# Reading an Interface: Stepwise Mutation of a Minibinder Against a DUF386 Domain Protein

The surface covered by the binder is a mixed one. A target helix and the loop after it supply greasy and aromatic side chains interspersed with glutamines, while neighbouring strands add more aromatic residues, a glutamate and a histidine. Charged residues are scattered among them. A binder here has to satisfy oily and polar neighbours at once.

The target is a bacterial DUF386 domain-containing protein, and the binder is a 91-residue minibinder made of helices. Every structure and every binding effect described here was computed, not measured at the bench.

Target sequence: MALAGMLDELIARVKDKKLLPGLQFLQALSPDFMAQKGPGFVGRFEIEEENLFALHQVYATSPESAARFEGHKKYIDLQYILGGEERILLTRLDELEPSVPYDEEKDIAFYKPKVWGEIILKAGMVAVFYPKDLHAPGLSTASGPSIVRKTVVKVRI

Starting binder sequence: SEEEEERLRRKERLLRAILRFLIEPHEQMPPERRRAFLDEFREKYVRSIDNVLNSDIDEDEANDEEAKRRRRKLRRKQLRLLAIVIRRLQQ

Predicted complex (target, then binder):
Amino acid sequence: MALAGMLDELIARVKDKKLLPGLQFLQALSPDFMAQKGPGFVGRFEIEEENLFALHQVYATSPESAARFEGHKKYIDLQYILGGEERILLTRLDELEPSVPYDEEKDIAFYKPKVWGEIILKAGMVAVFYPKDLHAPGLSTASGPSIVRKTVVKVRI
Amino acid sequence: SEEEEERLRRKERLLRAILRFLIEPHEQMPPERRRAFLDEFREKYVRSIDNVLNSDIDEDEANDEEAKRRRRKLRRKQLRLLAIVIRRLQQ
Repeated sequence: MALAGMLDELIARVKDKKLLPGLQFLQALSPDFMAQKGPGFVGRFEIEEENLFALHQVYATSPESAARFEGHKKYIDLQYILGGEERILLTRLDELEPSVPYDEEKDIAFYKPKVWGEIILKAGMVAVFYPKDLHAPGLSTASGPSIVRKTVVKVRI
Repeated sequence: SEEEEERLRRKERLLRAILRFLIEPHEQMPPERRRAFLDEFREKYVRSIDNVLNSDIDEDEANDEEAKRRRRKLRRKQLRLLAIVIRRLQQ
């Protein structure tokens, strides 16, 4: 089951201690770190080479009709919102066959949407997705489109 | 213990990565913003030192005077490094 909450609260209660370095890196980010970056920005920062790294992203959210469920095999995602808000769809069943086959280099596969629930992430919130936690990120909330400033820390399995 | 020492080495590596990340914007700052940037950077790194060093400490480690000494020594090392970095950037 995916975990989500305010960053400091999640750090305080997290049981899987291998997540702590990534969560603490996120804790060091200033709230305005990407304030000047516009949609399309992509950045990468290696915390511990390929074992622990951050992907910085700025994008406009998309309507639910564009939803794509994705899954990973090599990394746990720590998805942290610095600005904006985003809806992430969840599925309860993950026996789906990929609609786009697994890409070893990008550590990603895509699945057809199956909406069972959702998480709303706002600034200061983080969500944890283990490889089996299929999710469809990047969607607009009921408030309409948003520019999202997100850092994803990848924690190697 | 060997496990405690390894956890401390991992914490030191994380702190070095945080330092490297936090200082990246300095080269792009206009001169009039550099002093404020360095003040914010100093405060953030000190907070990161304490957050990282006080995390993931089990009960035995918390009560071990030798482990406490190692954490204090690493803290002093990081504060000295911070002072050196700030001094060089003020030149």

In the starting model, helix 1 of the binder did much of the work. Leu14 lay against the target's Pro21, Ala17 against Ile47, and Ile18 against Phe25 and Ala28. Phe21 sat among Phe25, Leu29, Phe33, Phe45 and His56. Arg13 formed a salt bridge with Glu48, and Arg20 reached Phe45 and the backbone of Glu46. Helix 2 and the loop after it met the target's Lys17, Leu20, Gln24, Gln27 and Ser30. This design was the first reference. Each step changed the current reference, which was replaced only when a mutant was predicted to be better.

## 1. F21H

The mutation F21H, in the middle of helix 1, was predicted to be helpful, and the mutant became the new reference. Phe21 had been surrounded by the target's Phe25, Leu29, Phe33, Phe45 and His56. His21 kept all of those neighbours except Leu29 and added a hydrogen bond to His56. A likely reason is that histidine is aromatic enough for the phenylalanines yet polar enough to pair with the target's histidine.

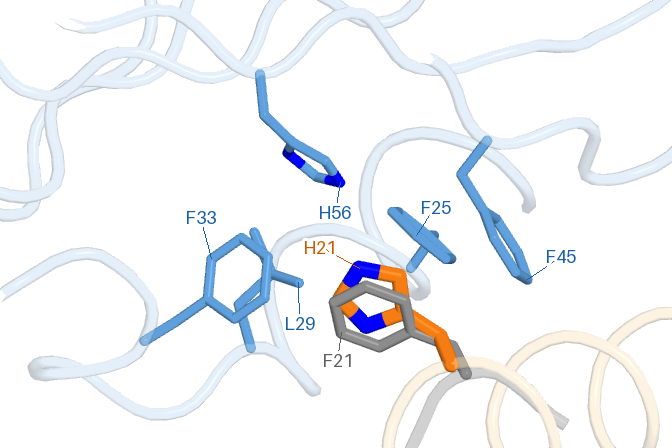
Close-up of F21H, with the old side chain in gray, the new one in orange and the target's Phe25, Leu29, Phe33, Phe45 and His56 in blue. Each close-up shows one of several predicted models, with close polar atoms joined by dashes; some don't hold up in repeat predictions, and the text doesn't count them.

## 2. L22S and D56Q

Two mutations were made together: L22S in helix 1 and D56Q in the loop after helix 2. Computed binding went down by a large margin, so the reference, with His21, stayed in place. Before the change, Leu22 only grazed the target's Ala28, while Asp56 lay against Lys17 and Leu20. Afterwards the model no longer placed either residue reliably, leaving no new contacts to interpret. Serine is smaller and more polar than leucine, and glutamine lacks aspartate's charge, but the pair cannot be separated and the contacts do not explain so large a loss.

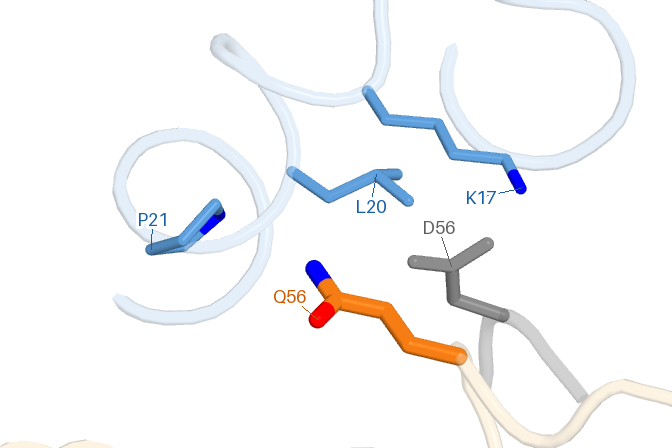
Close-up of D56Q, with the target's Lys17, Leu20 and Pro21.

## 3. I18Y and D56N

This step paired I18Y in helix 1 with D56N in the loop. Together they were predicted to be harmless but no improvement, and the reference was kept. Ile18 had touched the target's Phe25 and Ala28; Tyr18 touched Phe25 and Ile47 and hydrogen-bonded to the backbone of Pro21. Asn56 kept the contact with Lys17 but lost Leu20. Elsewhere, the binder's Arg10 gained a salt bridge with Glu48, which Leu14 also touched, while Ala17 lost Ile47 and Arg20 lost both Phe45 and the backbone of Glu46. The gains and losses may have roughly cancelled.

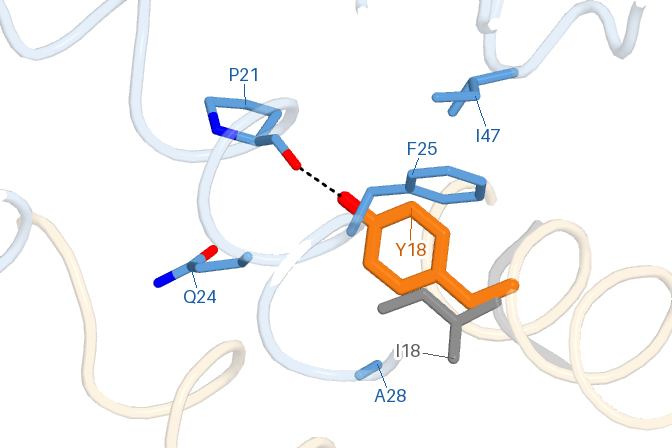
Close-up of I18Y, with the target's Pro21, Gln24, Phe25, Ala28 and Ile47.

## 4. R35Q

R35Q, in helix 2, left the prediction essentially unchanged, and the reference stood. Neither Arg35 nor Gln35 held a steady contact with the target. Exchanging a charged side chain for a neutral polar one probably mattered little because the target was out of reach.

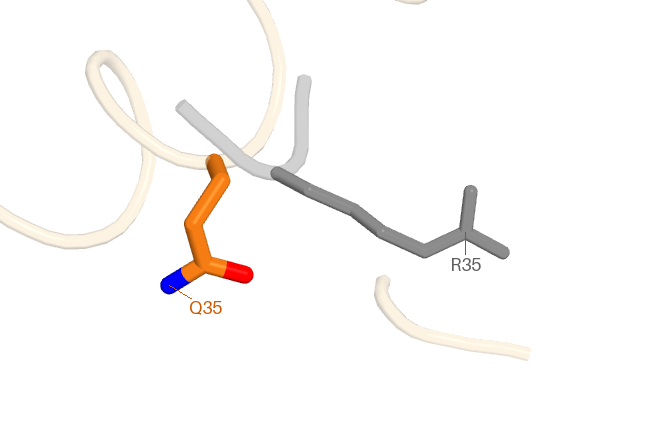
Close-up of R35Q, where no target residue lies close enough to be drawn.

## 5. P25I and F37Y

P25I, towards the end of helix 1, was combined with F37Y in helix 2. The double mutant was superior by the score and became the new reference, carrying both mutations along with His21. Neither Pro25 nor Phe37 had made a steady contact. Ile25 now lay against the target's Phe33, and Tyr37 against Ser30. Nearby, Arg20 gained a hydrogen bond to the backbone of Ile47, Gln28 one to Lys37, and Pro30 a contact with Gln36. An oily isoleucine beside a phenylalanine is a sensible match, but the two mutations arrived together, so the predicted gain belongs to the pair.

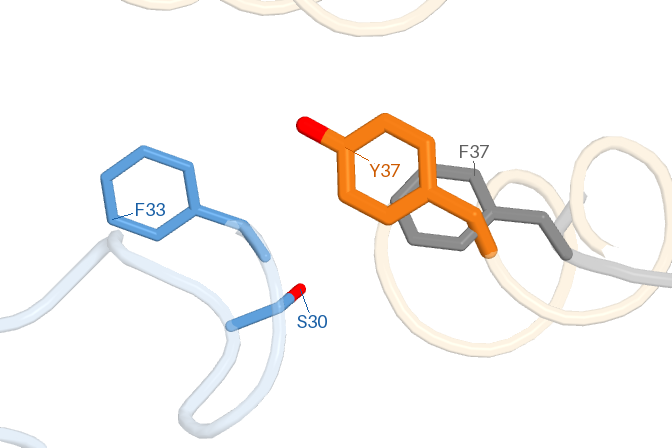
Close-up of F37Y, with the old binder laid onto the new pose and the target's Ser30 and Phe33 shown.

## 6. I25T

With I25T, computed binding neither rose nor fell appreciably, so Ile25 remained in the reference. Thr25 still rested against the target's Phe33, although Lys44 in helix 2 lost its contact with Leu29. Threonine is more polar than isoleucine but retains a methyl group, which may be enough for this neighbour.

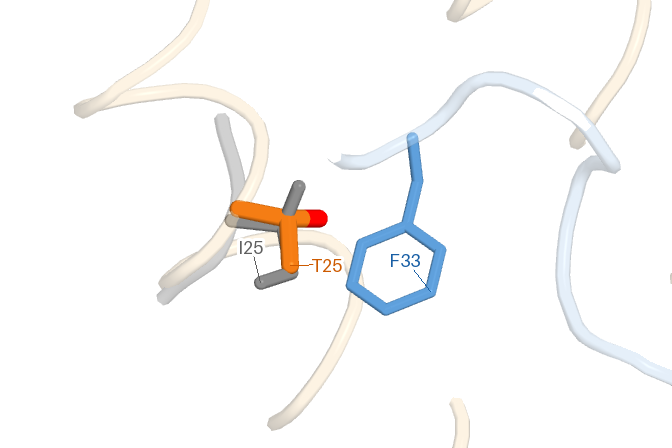
Close-up of I25T, with the target's Phe33.

## 7. E40K

E40K, in helix 2, was predicted to be neutral, and the reference did not change. Glu40 had sat close to the target's Asp32, negative beside negative. Lys40 reversed the charge and formed a salt bridge with Asp32. On paper this is a clear repair, yet it brought no predicted benefit. One possible reason is that charged groups must give up water to pair, which can offset the attraction.

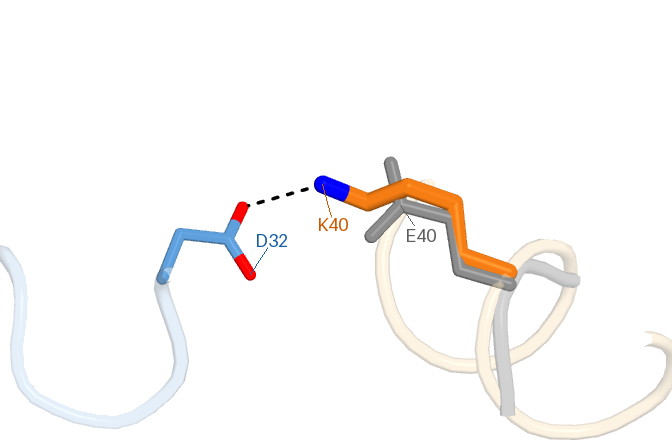
Close-up of E40K, with the target's Asp32.

## 8. S48Q

Replacing a short polar residue in helix 2 with a longer one, S48Q was predicted to make no real difference, and Ser48 was retained. Ser48 had only brushed the target's Ala28. Gln48 touched Gln27 and Ala28 and hydrogen-bonded to both Gln27 and the backbone of Gln24. Perhaps these new bonds merely replaced bonds to water, leaving little net gain.

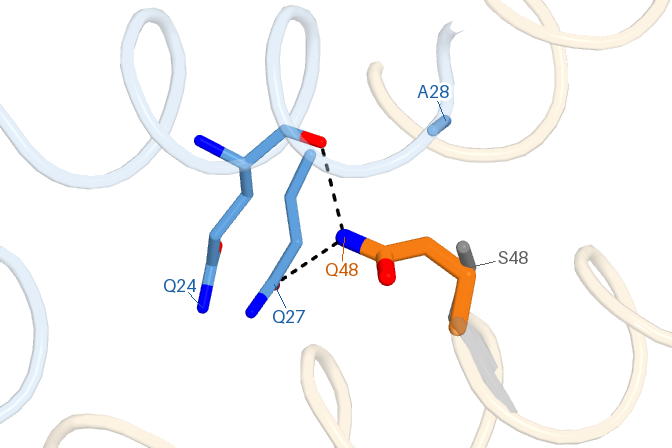
Close-up of S48Q, with the target's Gln24, Gln27 and Ala28.

## 9. K44R and V52I

Two mutations in helix 2, K44R and V52I, scored level with the reference, which was kept. Lys44 had lain along the target's Ala28, Leu29 and Ser30. Arg44 kept all three, reached Pro31 and hydrogen-bonded to the backbone of Gln27. Ile52 touched Gln24 just as Val52 had. Elsewhere, Ile18 lost Phe25, while Glu40 moved away from Asp32 and hydrogen-bonded to Ser30. Both mutations preserved the character of the side chain, positive in one case and oily in the other, which fits the small predicted effect.

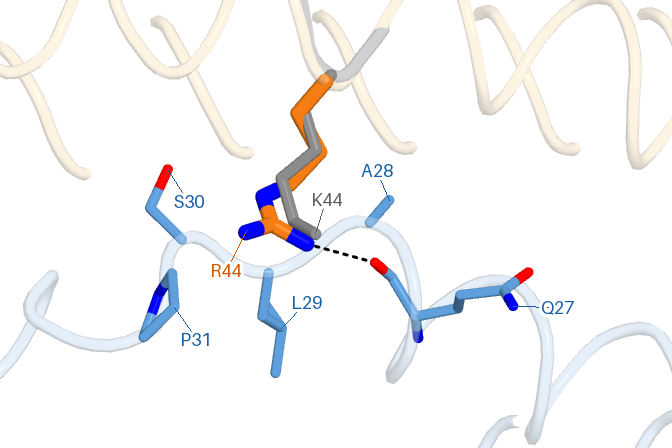
Close-up of K44R, with the target's Gln27, Ala28, Leu29, Ser30 and Pro31.

## 10. R33Q

R33Q, near the start of helix 2, was predicted to be harmless, though not better, so Arg33 stayed. Arg33 had made a salt bridge with the target's Asp32, a hydrogen bond to that residue's backbone and another to Gln36. Gln33 kept only a contact with Gln36. Losing so much without a predicted penalty suggests that pairing with Asp32 added little net binding in the model, as the neutral result for E40K also hinted.

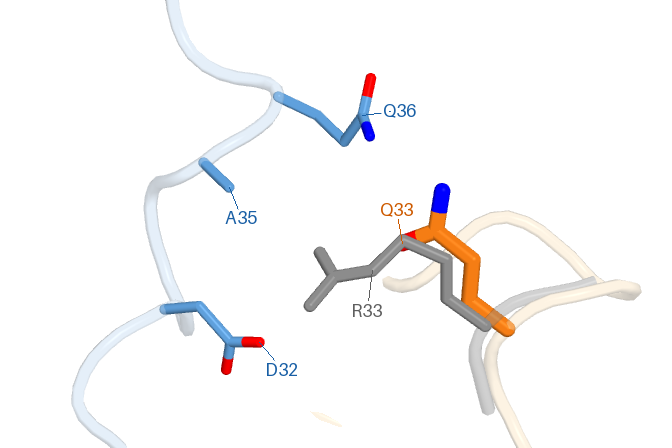
Close-up of R33Q, with the target's Asp32, Ala35 and Gln36.

## 11. P30A

For P30A, in the loop between helices 1 and 2, the prediction was a tie, and the reference was unchanged. Pro30 had rested against the target's Gln36; the smaller Ala30 scarcely reached it. Arg33 now lay against Gln36 instead of hydrogen-bonding to it. The contact lost was a small one, which may be why its loss hardly registered.

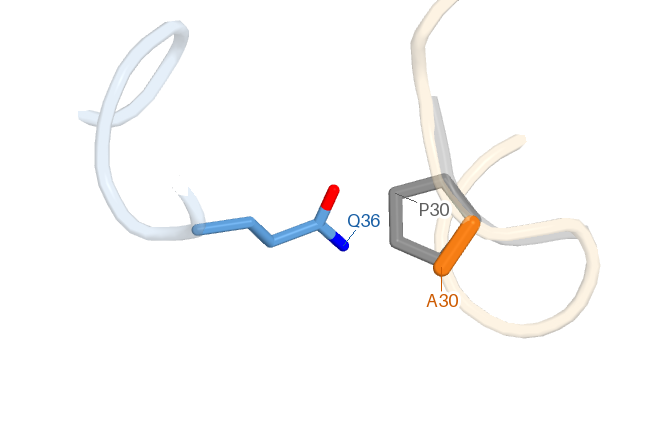
Close-up of P30A, with the target's Gln36.

## 12. P30V

P30V, at the same loop position, was predicted neither to boost nor to diminish binding, and Pro30 was kept. Val30 also made only slight contact with the target's Gln36. Around it, Met29 gained Phe33 and Glu40 gained a hydrogen bond to Ser30, while Gln28 lost its bond to Lys37. An oily side chain has little to offer a polar glutamine, and the surrounding changes may have balanced out.

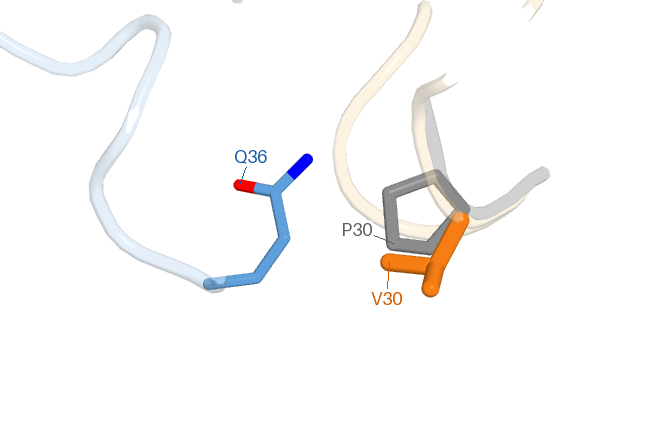
Close-up of P30V, with the target's Gln36.

## 13. E24Y

E24Y, in helix 1, gave computed binding on a par with the reference, so Glu24 remained. Glu24 had lain against the target's Phe45. Tyr24 kept that contact and added His56. An aromatic side chain suits these two aromatic neighbours, but the extra contact did not become a predicted gain, and the contacts alone do not show why.

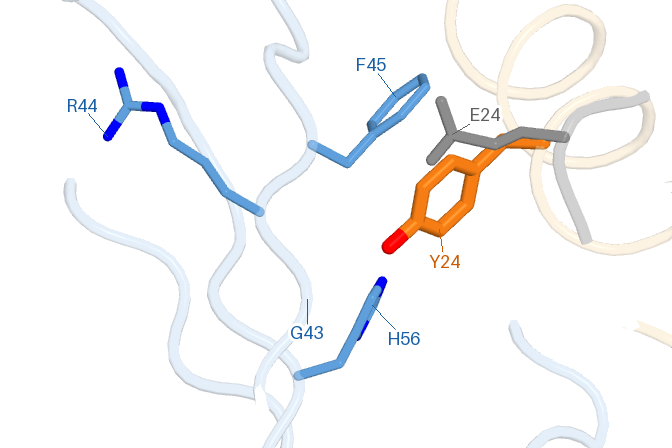
Close-up of E24Y, with the target's Gly43, Arg44, Phe45 and His56.

## 14. R13L and P30A

R13L in helix 1 was joined with P30A in the loop. The pair was neither superior nor inferior by the score, and the reference held. Arg13 had formed a salt bridge with the target's Glu48; Leu13 made no steady contact. Ala30 again only skimmed Gln36, and Arg33 lost its hydrogen bond there. Since P30A alone had been neutral, the loss of the Arg13 salt bridge also appears to have cost little in the prediction, perhaps because pairing charges means stripping them of water.

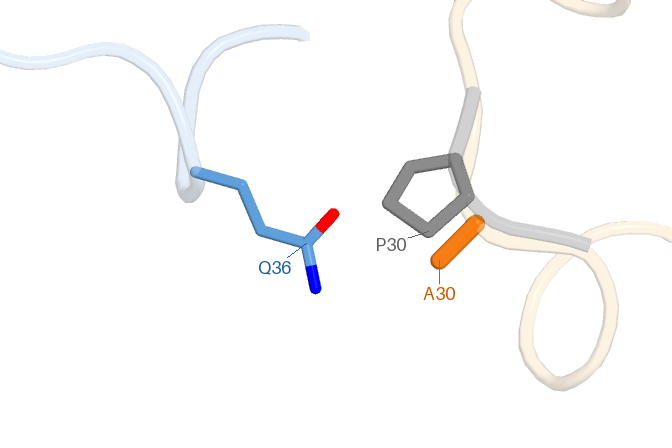
Close-up of P30A, made together with R13L, with the target's Gln36.

## 15. E61D

E61D, in helix 3, was predicted to have no meaningful effect, and Glu61 stayed. Neither side chain held a steady contact with the target. The mutation kept the negative charge and shortened the side chain slightly, a mild change away from the interface.

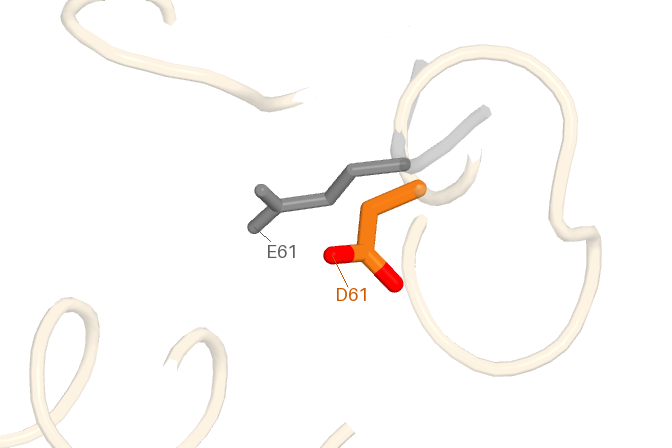
Close-up of E61D, where no target residue lies close enough to be drawn.

## 16. N51D

N51D, in helix 2, was also predicted to be neutral, leaving the reference as it was. In the starting model, Asn51 had hydrogen-bonded to the target's Gln24 and Gln27, but in the current reference it only skimmed them. Asp51 did the same. The two side chains are nearly equal in size, and the added negative charge met no strong partner or opponent among these neutral glutamines.

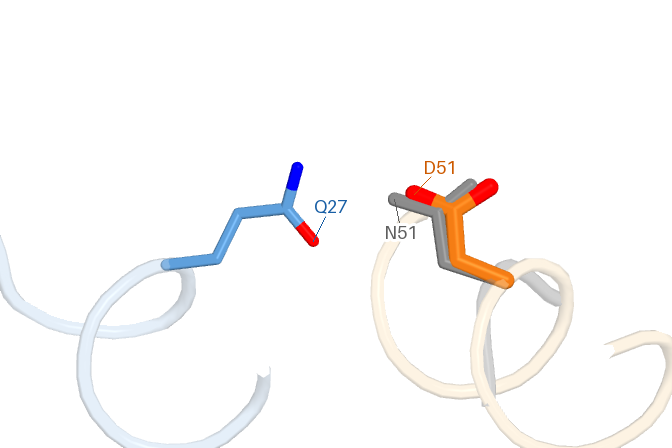
Close-up of N51D, with the target's Gln27.

## 17. E40I and S48E

Two helix 2 mutations, E40I and S48E, were combined. Their predicted effect was negligible, and neither was carried forward. Ile40 removed the like charge near the target's Asp32 but found only a faint contact with Ser30. Glu48 lay against Gln27 and Ala28, which Ser48 had hardly met. Arg33 exchanged its hydrogen bond to Gln36 for simple contact. The changes may have been too modest to matter, though a pair can also hide opposing effects.

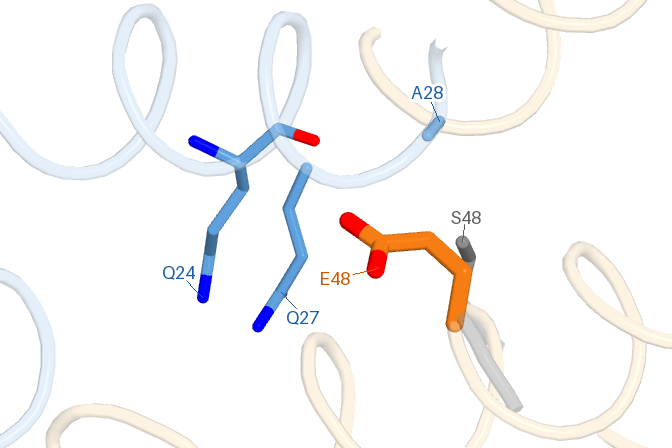
Close-up of S48E, with the target's Gln24, Gln27 and Ala28.

## The best design

The best design was the reference set at step 5, which carried F21H, P25I and F37Y. Its computed binding was far better than that of the starting design.

Final binder sequence: SEEEEERLRRKERLLRAILRHLIEIHEQMPPERRRAYLDEFREKYVRSIDNVLNSDIDEDEANDEEAKRRRRKLRRKQLRLLAIVIRRLQQ

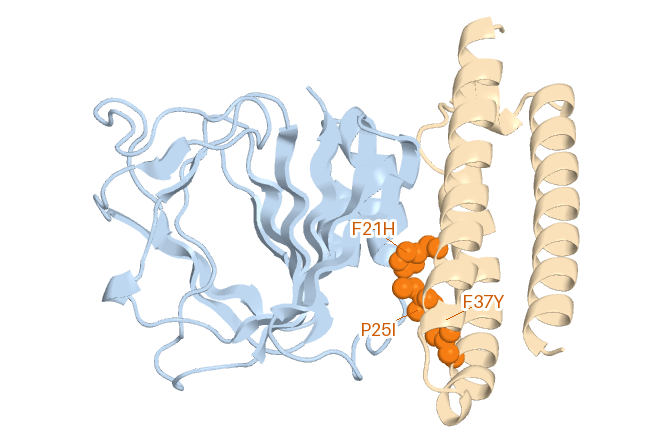
The whole final complex, with the target in pale blue, the binder in pale orange and the side chains that differ from the start as orange spheres.

## What this target wants from a binder

The predictions favor a binder whose first helix covers the target's aromatic patch. Position 21 gave the clearest lesson: an aromatic side chain that can also hydrogen-bond suited the phenylalanines and His56 better than a purely oily one. Position 25 touched Phe33 through either isoleucine or threonine, so a modest side chain with some oily surface was enough. Tyrosine at position 37 met Ser30, but its share of the gain with P25I remains unknown.

Around this core, the model was tolerant. Position 18 accepted isoleucine or, alongside D56N, tyrosine. Position 24 accepted glutamate or tyrosine, and position 44 a long, positive side chain. Leu14, Ala17 and Arg20 also made contacts in the final model, but they were never mutated, so their importance is inferred only from where they sit.

Extra polar contacts were poor guides to predicted gain. Salt bridges to Asp32 or Glu48 could be added or lost with little effect, as could hydrogen bonds from position 48. The combination to avoid is L22S with D56Q, though which mutation did the harm is unresolved. Asparagine at position 56 was tolerated alongside I18Y, so losing the charge there is not always damaging. Until the two are tested apart, the cautious choice is to keep Leu22 and Asp56 and to concentrate on fitting the aromatic patch.